# A two-helix minibinder against a cyclic nucleotide-binding domain protein

The target was a cyclic nucleotide-binding domain-containing protein from Actinomycetes. Its binding site ran along a helical stretch near the C-terminus and onto neighbouring loops and strands.

Target sequence: MPTLTTLTDFPVFGDLTREQLMLLDATARDVRHRAGELLFTEGAPAWGCWLITSGEVELETGAPGGGRLVIDTLGPGDVLGWSWLVAPHHWHHTAKARTDVTAVLLDTDRLKNFAATDPGLGYAVTKALFGVLLSRLQATRARLAGGA

Starting binder, 78 residues: MKKIEKIKKELIKEIKKVVKIMDKMEEAFEKIFDNFVFDEGEGYKIVLKFIEVAVKLKEFLTDLIVFLRMLKKEEKKN

This is the structural model for those sequences.
Amino acid sequence: MPTLTTLTDFPVFGDLTREQLMLLDATARDVRHRAGELLFTEGAPAWGCWLITSGEVELETGAPGGGRLVIDTLGPGDVLGWSWLVAPHHWHHTAKARTDVTAVLLDTDRLKNFAATDPGLGYAVTKALFGVLLSRLQATRARLAGGA
Amino acid sequence: MKKIEKIKKELIKEIKKVVKIMDKMEEAFEKIFDNFVFDEGEGYKIVLKFIEVAVKLKEFLTDLIVFLRMLKKEEKKN
């Protein structure tokens, strides 16, 4: 399955030009994670951004007294991995595949390099990702309003 | 027991304030980009700053939710 076609299936990138999509595609590859696999670990350098196409990923953090606490679950259409955008650029949580997962993985070091020489690409991609982030925050708001 | 319930109420109140701040950020983002034209370099800088703030607020909200879950767990032990 061509990566460019997969990128156009994400509505978040609907406003990117064809040239911007081709540059974004150059940072991208298809990946698969088996159930139970860690995609990234809290504290490690943040180097990637996953656009989930199938399956579910759980975000988790250490709980007081040991063990893990699942703080969010992401599925198809969701964007995983935001810490590469924010200093100190280390993962704030651990991501673990709950099921088999397929995704498009963006190499965020390469994306940052492209954005340094093409601010238009940087602007278009980050603006799209910000919209996704805001949607996740609104979903969290709705959940809390119902659970108070 | 009443002390835990009071802390839970205050925590829920603060969580709702954080969510409202996030709504206002979305409104500000839309107004800035609807009402002003930036060259792409300046637009990129502005979006990065909004993302930085949004990610930090999301992390703060997550910490509050974890704390609330801890309080509910302690309440059930009684």

Nothing was measured in the lab: structures and outcomes alike were computed predictions. Each variant put substitutions into the incumbent, the best binder so far, and was compared with it.

## F33M and K72L

F33M with K72L left predicted binding about the same. Methionine rested against the target's Y123 as phenylalanine had, suggesting that this contact did not need a ring. K72 had only grazed the target's G147, and leucine made no lasting contact. Neither substitution was kept.

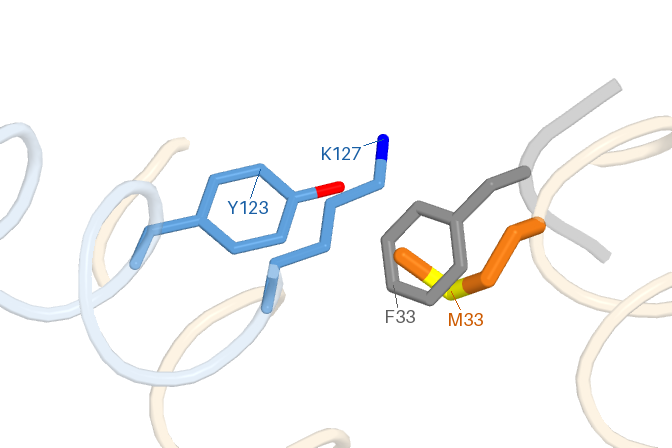
F33M beside the target's Y123 and K127, with the old side chain gray, the new one orange and target residues blue. Each close-up shows one of several predicted models, with close polar atoms joined by dashes; the discussion ignores those that don't recur across predictions.

## E26S and G43A

With E26S and G43A, the modelled interaction became much stronger. E26 had lain against the target's L134 and hydrogen-bonded to Q138, whereas serine only brushed L134. On the binder's second helix, alanine turned glycine's marginal contact with the target's Y123 into proper packing.

Alanine also favors a helix more than glycine does, and serine may have relieved crowding, but the two effects could not be separated. This variant became the incumbent.

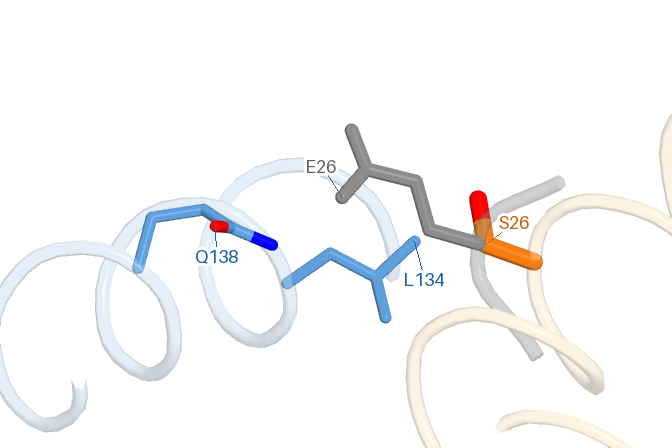
E26S with the target's L134 and Q138.

## K16F, V19Y, F33I and E52Q

Predicted binding grew stronger with K16F, V19Y, F33I and E52Q. K16 had made no stable contact, but phenylalanine lay against the target's R141, L144 and A145. Y19 retained valine's contact with R141 and also reached L137. Aromatic rings plausibly suited this mix of aliphatic groups and arginine.

Q52 hydrogen-bonded to the backbone of the target's L85 and met V86, both of which glutamate had only skimmed. I33 touched Y123 less than phenylalanine had. All four were carried forward, sharing the credit.

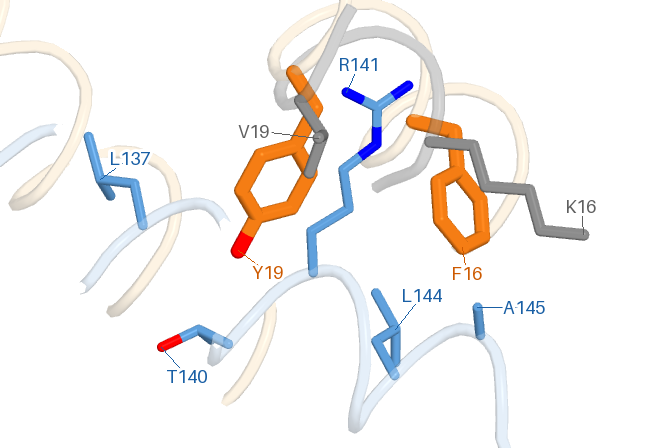
V19Y and K16F with the target's L137, T140, R141, L144 and A145.

## Y19V and V66A

Y19V and V66A together made no appreciable difference to predicted binding. V19 kept the target's R141 but lost L137, and A66 drew back from the target's T61, L69 and I71. New contacts from the binder's M22 and S26 to L134 may have compensated. The incumbent stayed.

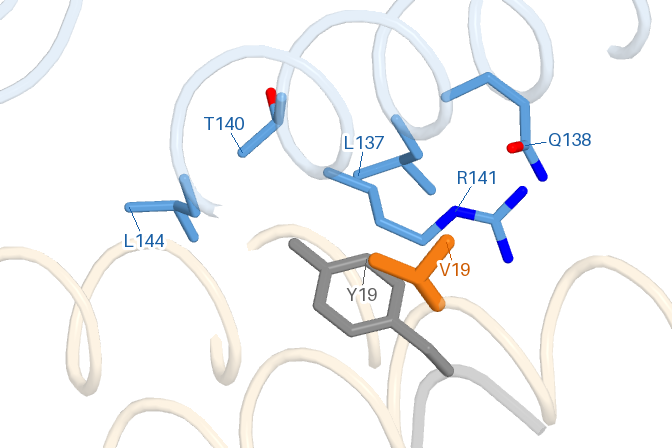
Y19V with the target's L137, Q138, T140, R141 and L144.

## M25I and A54L

The modelled interaction got stronger with M25I and A54L. Alanine at 54 had reached only the target's F130, while leucine also met L133, L134 and L137, a greasy patch well suited to a larger hydrocarbon side chain. The binder's M22 gained contacts with L134 and Q138 as well.

Position 25 had no lasting target contact before or after, so A54L was the likelier cause, though it was not tested alone. Both entered the incumbent.

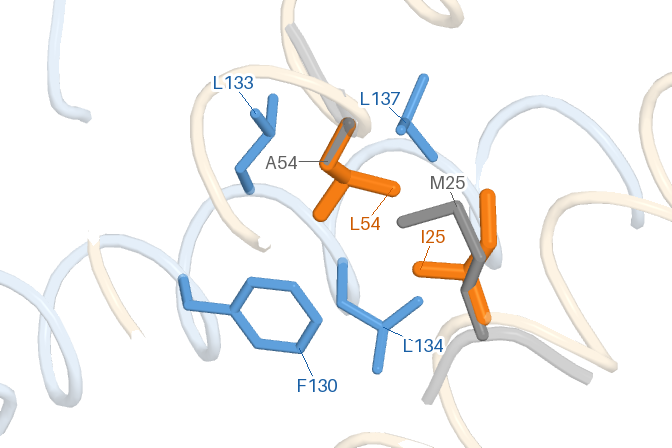
A54L and M25I, shown with the target's F130, L133, L134 and L137.

## D23Q, F29N, I51S and L61F

Combining D23Q, F29N, I51S and L61F made predicted binding much weaker. Neutral Q23 lost aspartate's salt bridge to the target's R141, and N29 lost phenylalanine's contact with F130. I51 had nestled among the target's L85, T126, L129 and F130, where small, polar serine made only glancing contacts.

F61 gained packing against the target's L137 and T140, apparently too little to offset these losses. The variant was discarded.

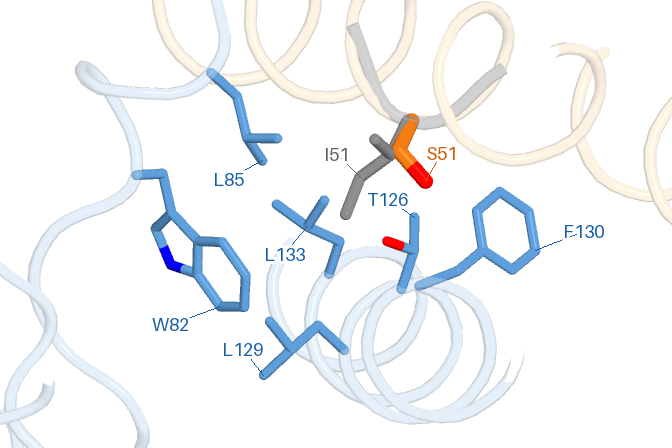
I51S with the target's W82, L85, T126, L129, F130 and L133.

## F50M, I51A, L54F and K73R

Predicted binding was also far weaker with F50M, I51A, L54F and K73R. Like serine, alanine gave up most of I51's packing, suggesting that lost bulk mattered there, beyond any effect of polarity. F54 kept the target's F130, L134 and L137 but missed L133. M50 still met F130, and R73 settled against the target's L69. No single substitution could be blamed, and none was kept.

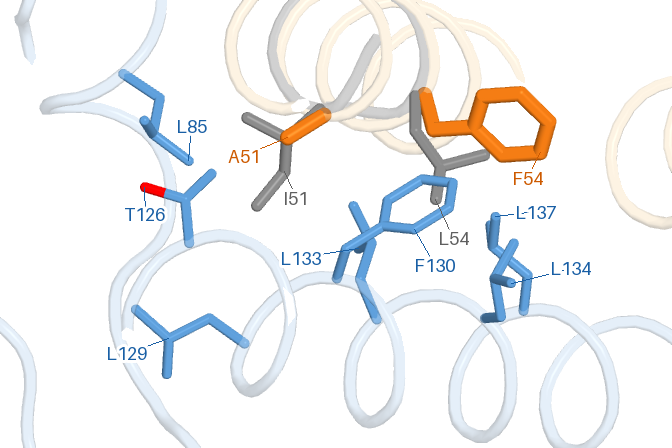
L54F and I51A with the target's L85, T126, L129, F130, L133, L134 and L137.

## Y19V and T62D

Pairing Y19V with T62D weakened the modelled interaction. This time valine held the target's L137 and lost R141, while the binder's F16 slipped off L144 and A145. D62 kept threonine's contacts with the target's I71 and H93 and added a hydrogen bond to H93. The losses lay mainly along the binder's first helix, although Y19V had been tolerated in an earlier background. The incumbent remained.

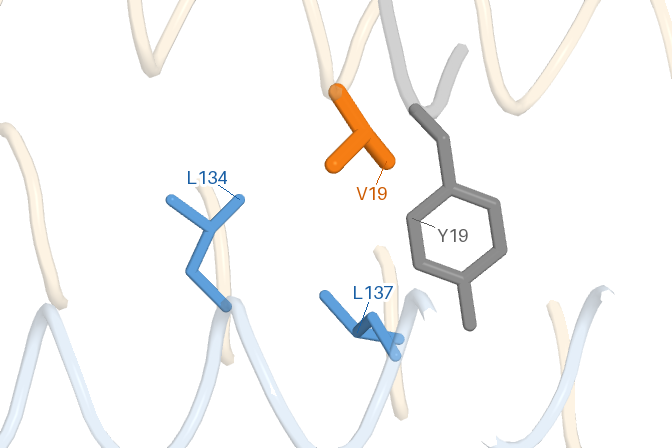
Y19V with the target's L134 and L137, the old binder laid onto the new pose.

## I51M and T62D

I51M with T62D gave essentially unchanged predicted binding. Methionine preserved isoleucine's contacts and extended to the target's W82 and L133, consistent with a pocket that accepted a long hydrophobic side chain. D62 again lay against I71 and H93. The wider reach brought no net gain, and neither substitution was adopted.

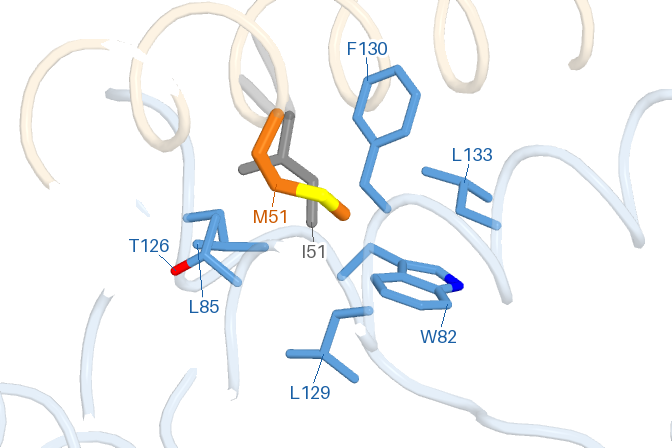
I51M with the target's W82, L85, T126, L129, F130 and L133.

## D23E and L68I

D23E and L68I, both chemically conservative, made the modelled interaction far weaker. Glutamate kept the negative charge but lost the salt bridge to the target's R141, perhaps because its extra length misplaced the carboxylate. The binder's L54 also parted from L134 and L137.

Neither residue at 68 made steady contact with the target, but isoleucine, branched close to the backbone, could have disturbed the binder's own helix packing. Both were dropped.

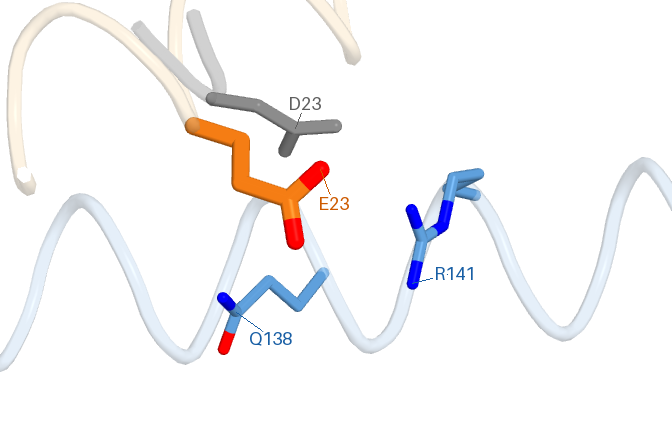
D23E with the target's Q138 and R141.

## Y19V and E59F

Predicted binding weakened with Y19V and E59F. Valine touched both the target's L137 and R141 here, though with a smaller side chain than tyrosine. F59 stayed beside the target's S83 and H92 but could not make glutamate's hydrogen bond to S83. Elsewhere, the binder's M22 lost L134 and Q138, and L54 lost L137. Either substitution might have loosened the fit, and the incumbent stood.

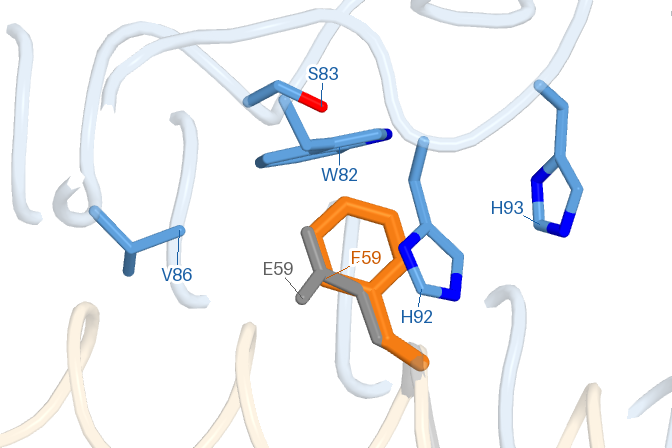
E59F with the target's W82, S83, V86, H92 and H93.

## M22L, I51L, E59R and R69N

With M22L, I51L, E59R and R69N, predicted binding was far weaker, and the binder could not be placed reliably, so its new contacts were unknown. In the incumbent, M22 and I51 had supplied hydrophobic packing, while E59 and R69 had hydrogen-bonded to the target's S83 and the V70 backbone, respectively. Altering these scattered anchors together, with a charge reversal at 59, may have been too disruptive. Nothing was carried forward.

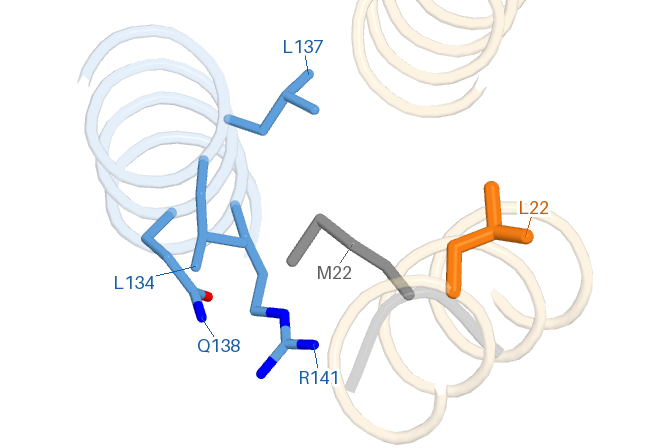
M22L with the target's L134, L137, Q138 and R141, the variant laid onto the earlier design's pose.

## I15E, Y19F, F29L and K56L

The set I15E, Y19F, F29L and K56L greatly weakened the modelled interaction. F19 shifted from the target's L137 toward T140 and L144, keeping R141, while the binder's F16 lost L144 and A145. E15, like isoleucine, only grazed L144, but brought a charge near that nonpolar residue.

L29 still met the target's F130. L56 retained V86 but lacked lysine's hydrogen bond to the A87 backbone. The cause could not be narrowed down, and the variant was set aside.

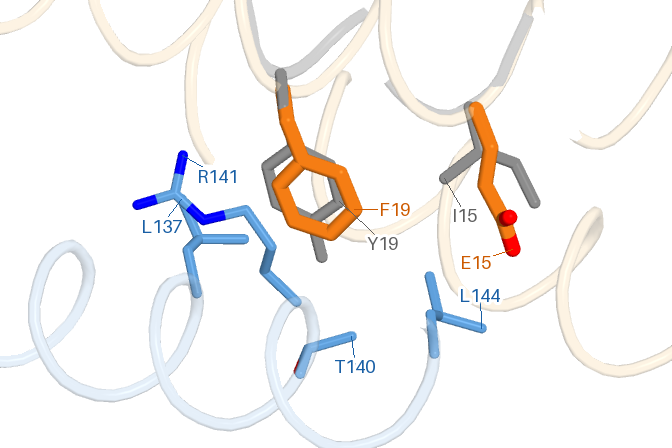
Y19F and I15E with the target's L137, T140, R141 and L144.

## I15V, F16Y, V55A and K56A

A large drop in predicted binding followed I15V, F16Y, V55A and K56A. V55 had fitted among the target's W82, L85, V86 and L133, and alanine probably left that hollow underfilled. A56 lost the hydrogen bond to the target's A87 backbone.

Y16 gained a hydrogen bond to the backbone of the target's A145 but gave up L144, with which V15 also lost its faint contact. The incumbent was retained.

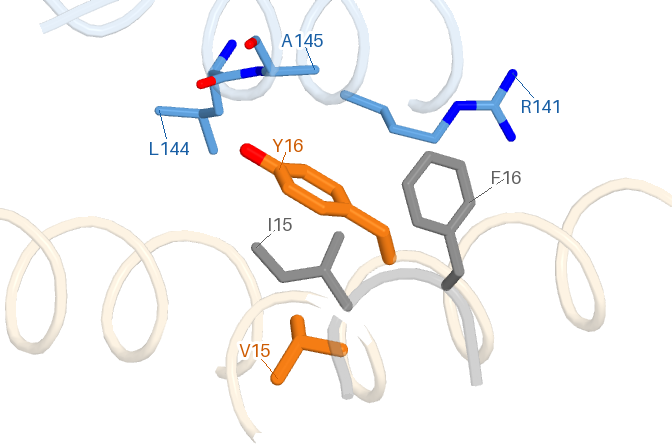
F16Y and I15V with the target's R141, L144 and A145.

## E59F and L68I

E59F with L68I left the modelled interaction much weaker. F59 traded the hydrogen bond to the target's S83 for broader packing that included W82 and V86, while I68 again lay away from the interface. The binder's F16 lost R141, and M22 lost L134 and Q138.

Local contacts did not explain so large a drop. Both variants containing L68I had fallen sharply, which suggested an indirect effect without proving one. Neither substitution was kept.

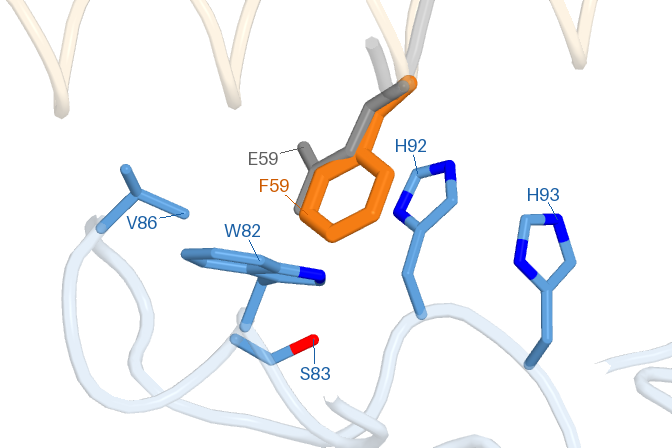
E59F with the target's W82, S83, V86, H92 and H93.

## K58A and E59F

Predicted binding held roughly level with K58A and E59F. Alanine kept the target's L137 but gave up lysine's contacts with W82 and L133, while F59 lay against W82, S83 and H92. The ring may have made up for some of the lost packing. The S83 hydrogen bond thus appeared dispensable in this setting, casting further suspicion on E59F's earlier partners. The incumbent was unchanged.

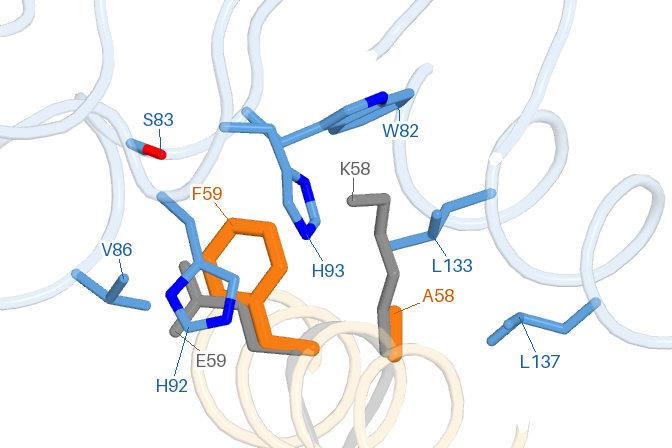
E59F and K58A with the target's W82, S83, V86, H92, H93, L133 and L137.

## F16M and F29M

F16M and F29M produced a weaker modelled interaction. M16 kept the target's R141 and A145 but lost L144, and M29 remained against F130. Methionine's flexible chain may have covered these surfaces less well than a flat ring, though the loss could have come from either position. Both were discarded.

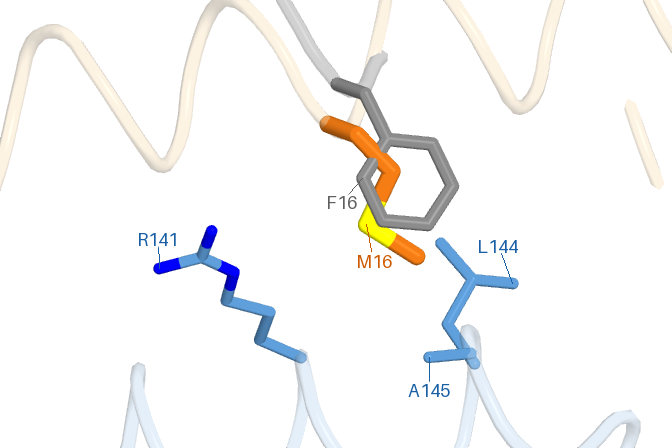
F16M with the target's R141, L144 and A145.

## T62D and I65K

With T62D and I65K, predicted binding stayed about level. D62 preserved the contacts with the target's I71 and H93. Position 65 only brushed the target's T140, plus I71 once it was lysine, so this edge of the interface seemed to tolerate charge. T62D had now appeared in two neutral variants, making Y19V the likelier source of their joint loss. The incumbent stayed.

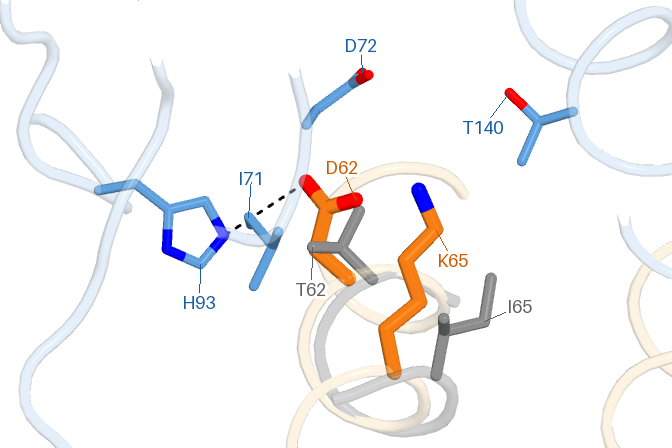
T62D and I65K with the target's I71, D72, H93 and T140.

## The final design

The best design was the incumbent established by M25I and A54L, which also carried K16F, V19Y, E26S, F33I, G43A and E52Q. Its predicted binding was far stronger than the starting binder's, and its interface was modelled with confidence.

Final sequence: MKKIEKIKKELIKEIFKVYKIMDKISEAFEKIIDNFVFDEGEAYKIVLKFIQVLVKLKEFLTDLIVFLRMLKKEEKKN

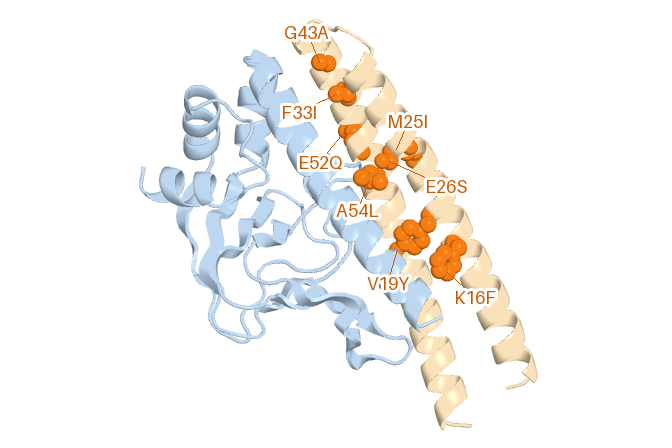
The whole final complex, with the target pale blue, the binder pale orange and side chains that differ from the start as orange spheres.

## What the predictions favored

Because substitutions always came in groups, these preferences were inferences. Above all, the predictions favored hydrophobic coverage of the target's helical face from Y123 to A145. The binder's L54 spanned F130, L133, L134 and L137, with F29 and F50 also against F130 and M22 against L134 and L137. Position 51 suited a substantial nonpolar side chain, isoleucine or methionine, and V55 filled the space beside the target's W82 and V86.

At one end of that face, the predictions favored aromatic F16 and Y19 around the target's R141, with aspartate at 23 for the salt bridge. At the other, A43, Y44 and V47 met the target's Y123. Small S26 accompanied the largest gain, together with A43. Q52, K56 and R69 supplied hydrogen bonds to the target's backbone, while positions 62 and 65 tolerated charge.

The predictions argued against shrinking positions 51 or 55, replacing D23 even with glutamate, or giving up the rings at 16, 19 and 29, although valine at 19 was once tolerated. They also cautioned against isoleucine at 68, despite its lack of target contact.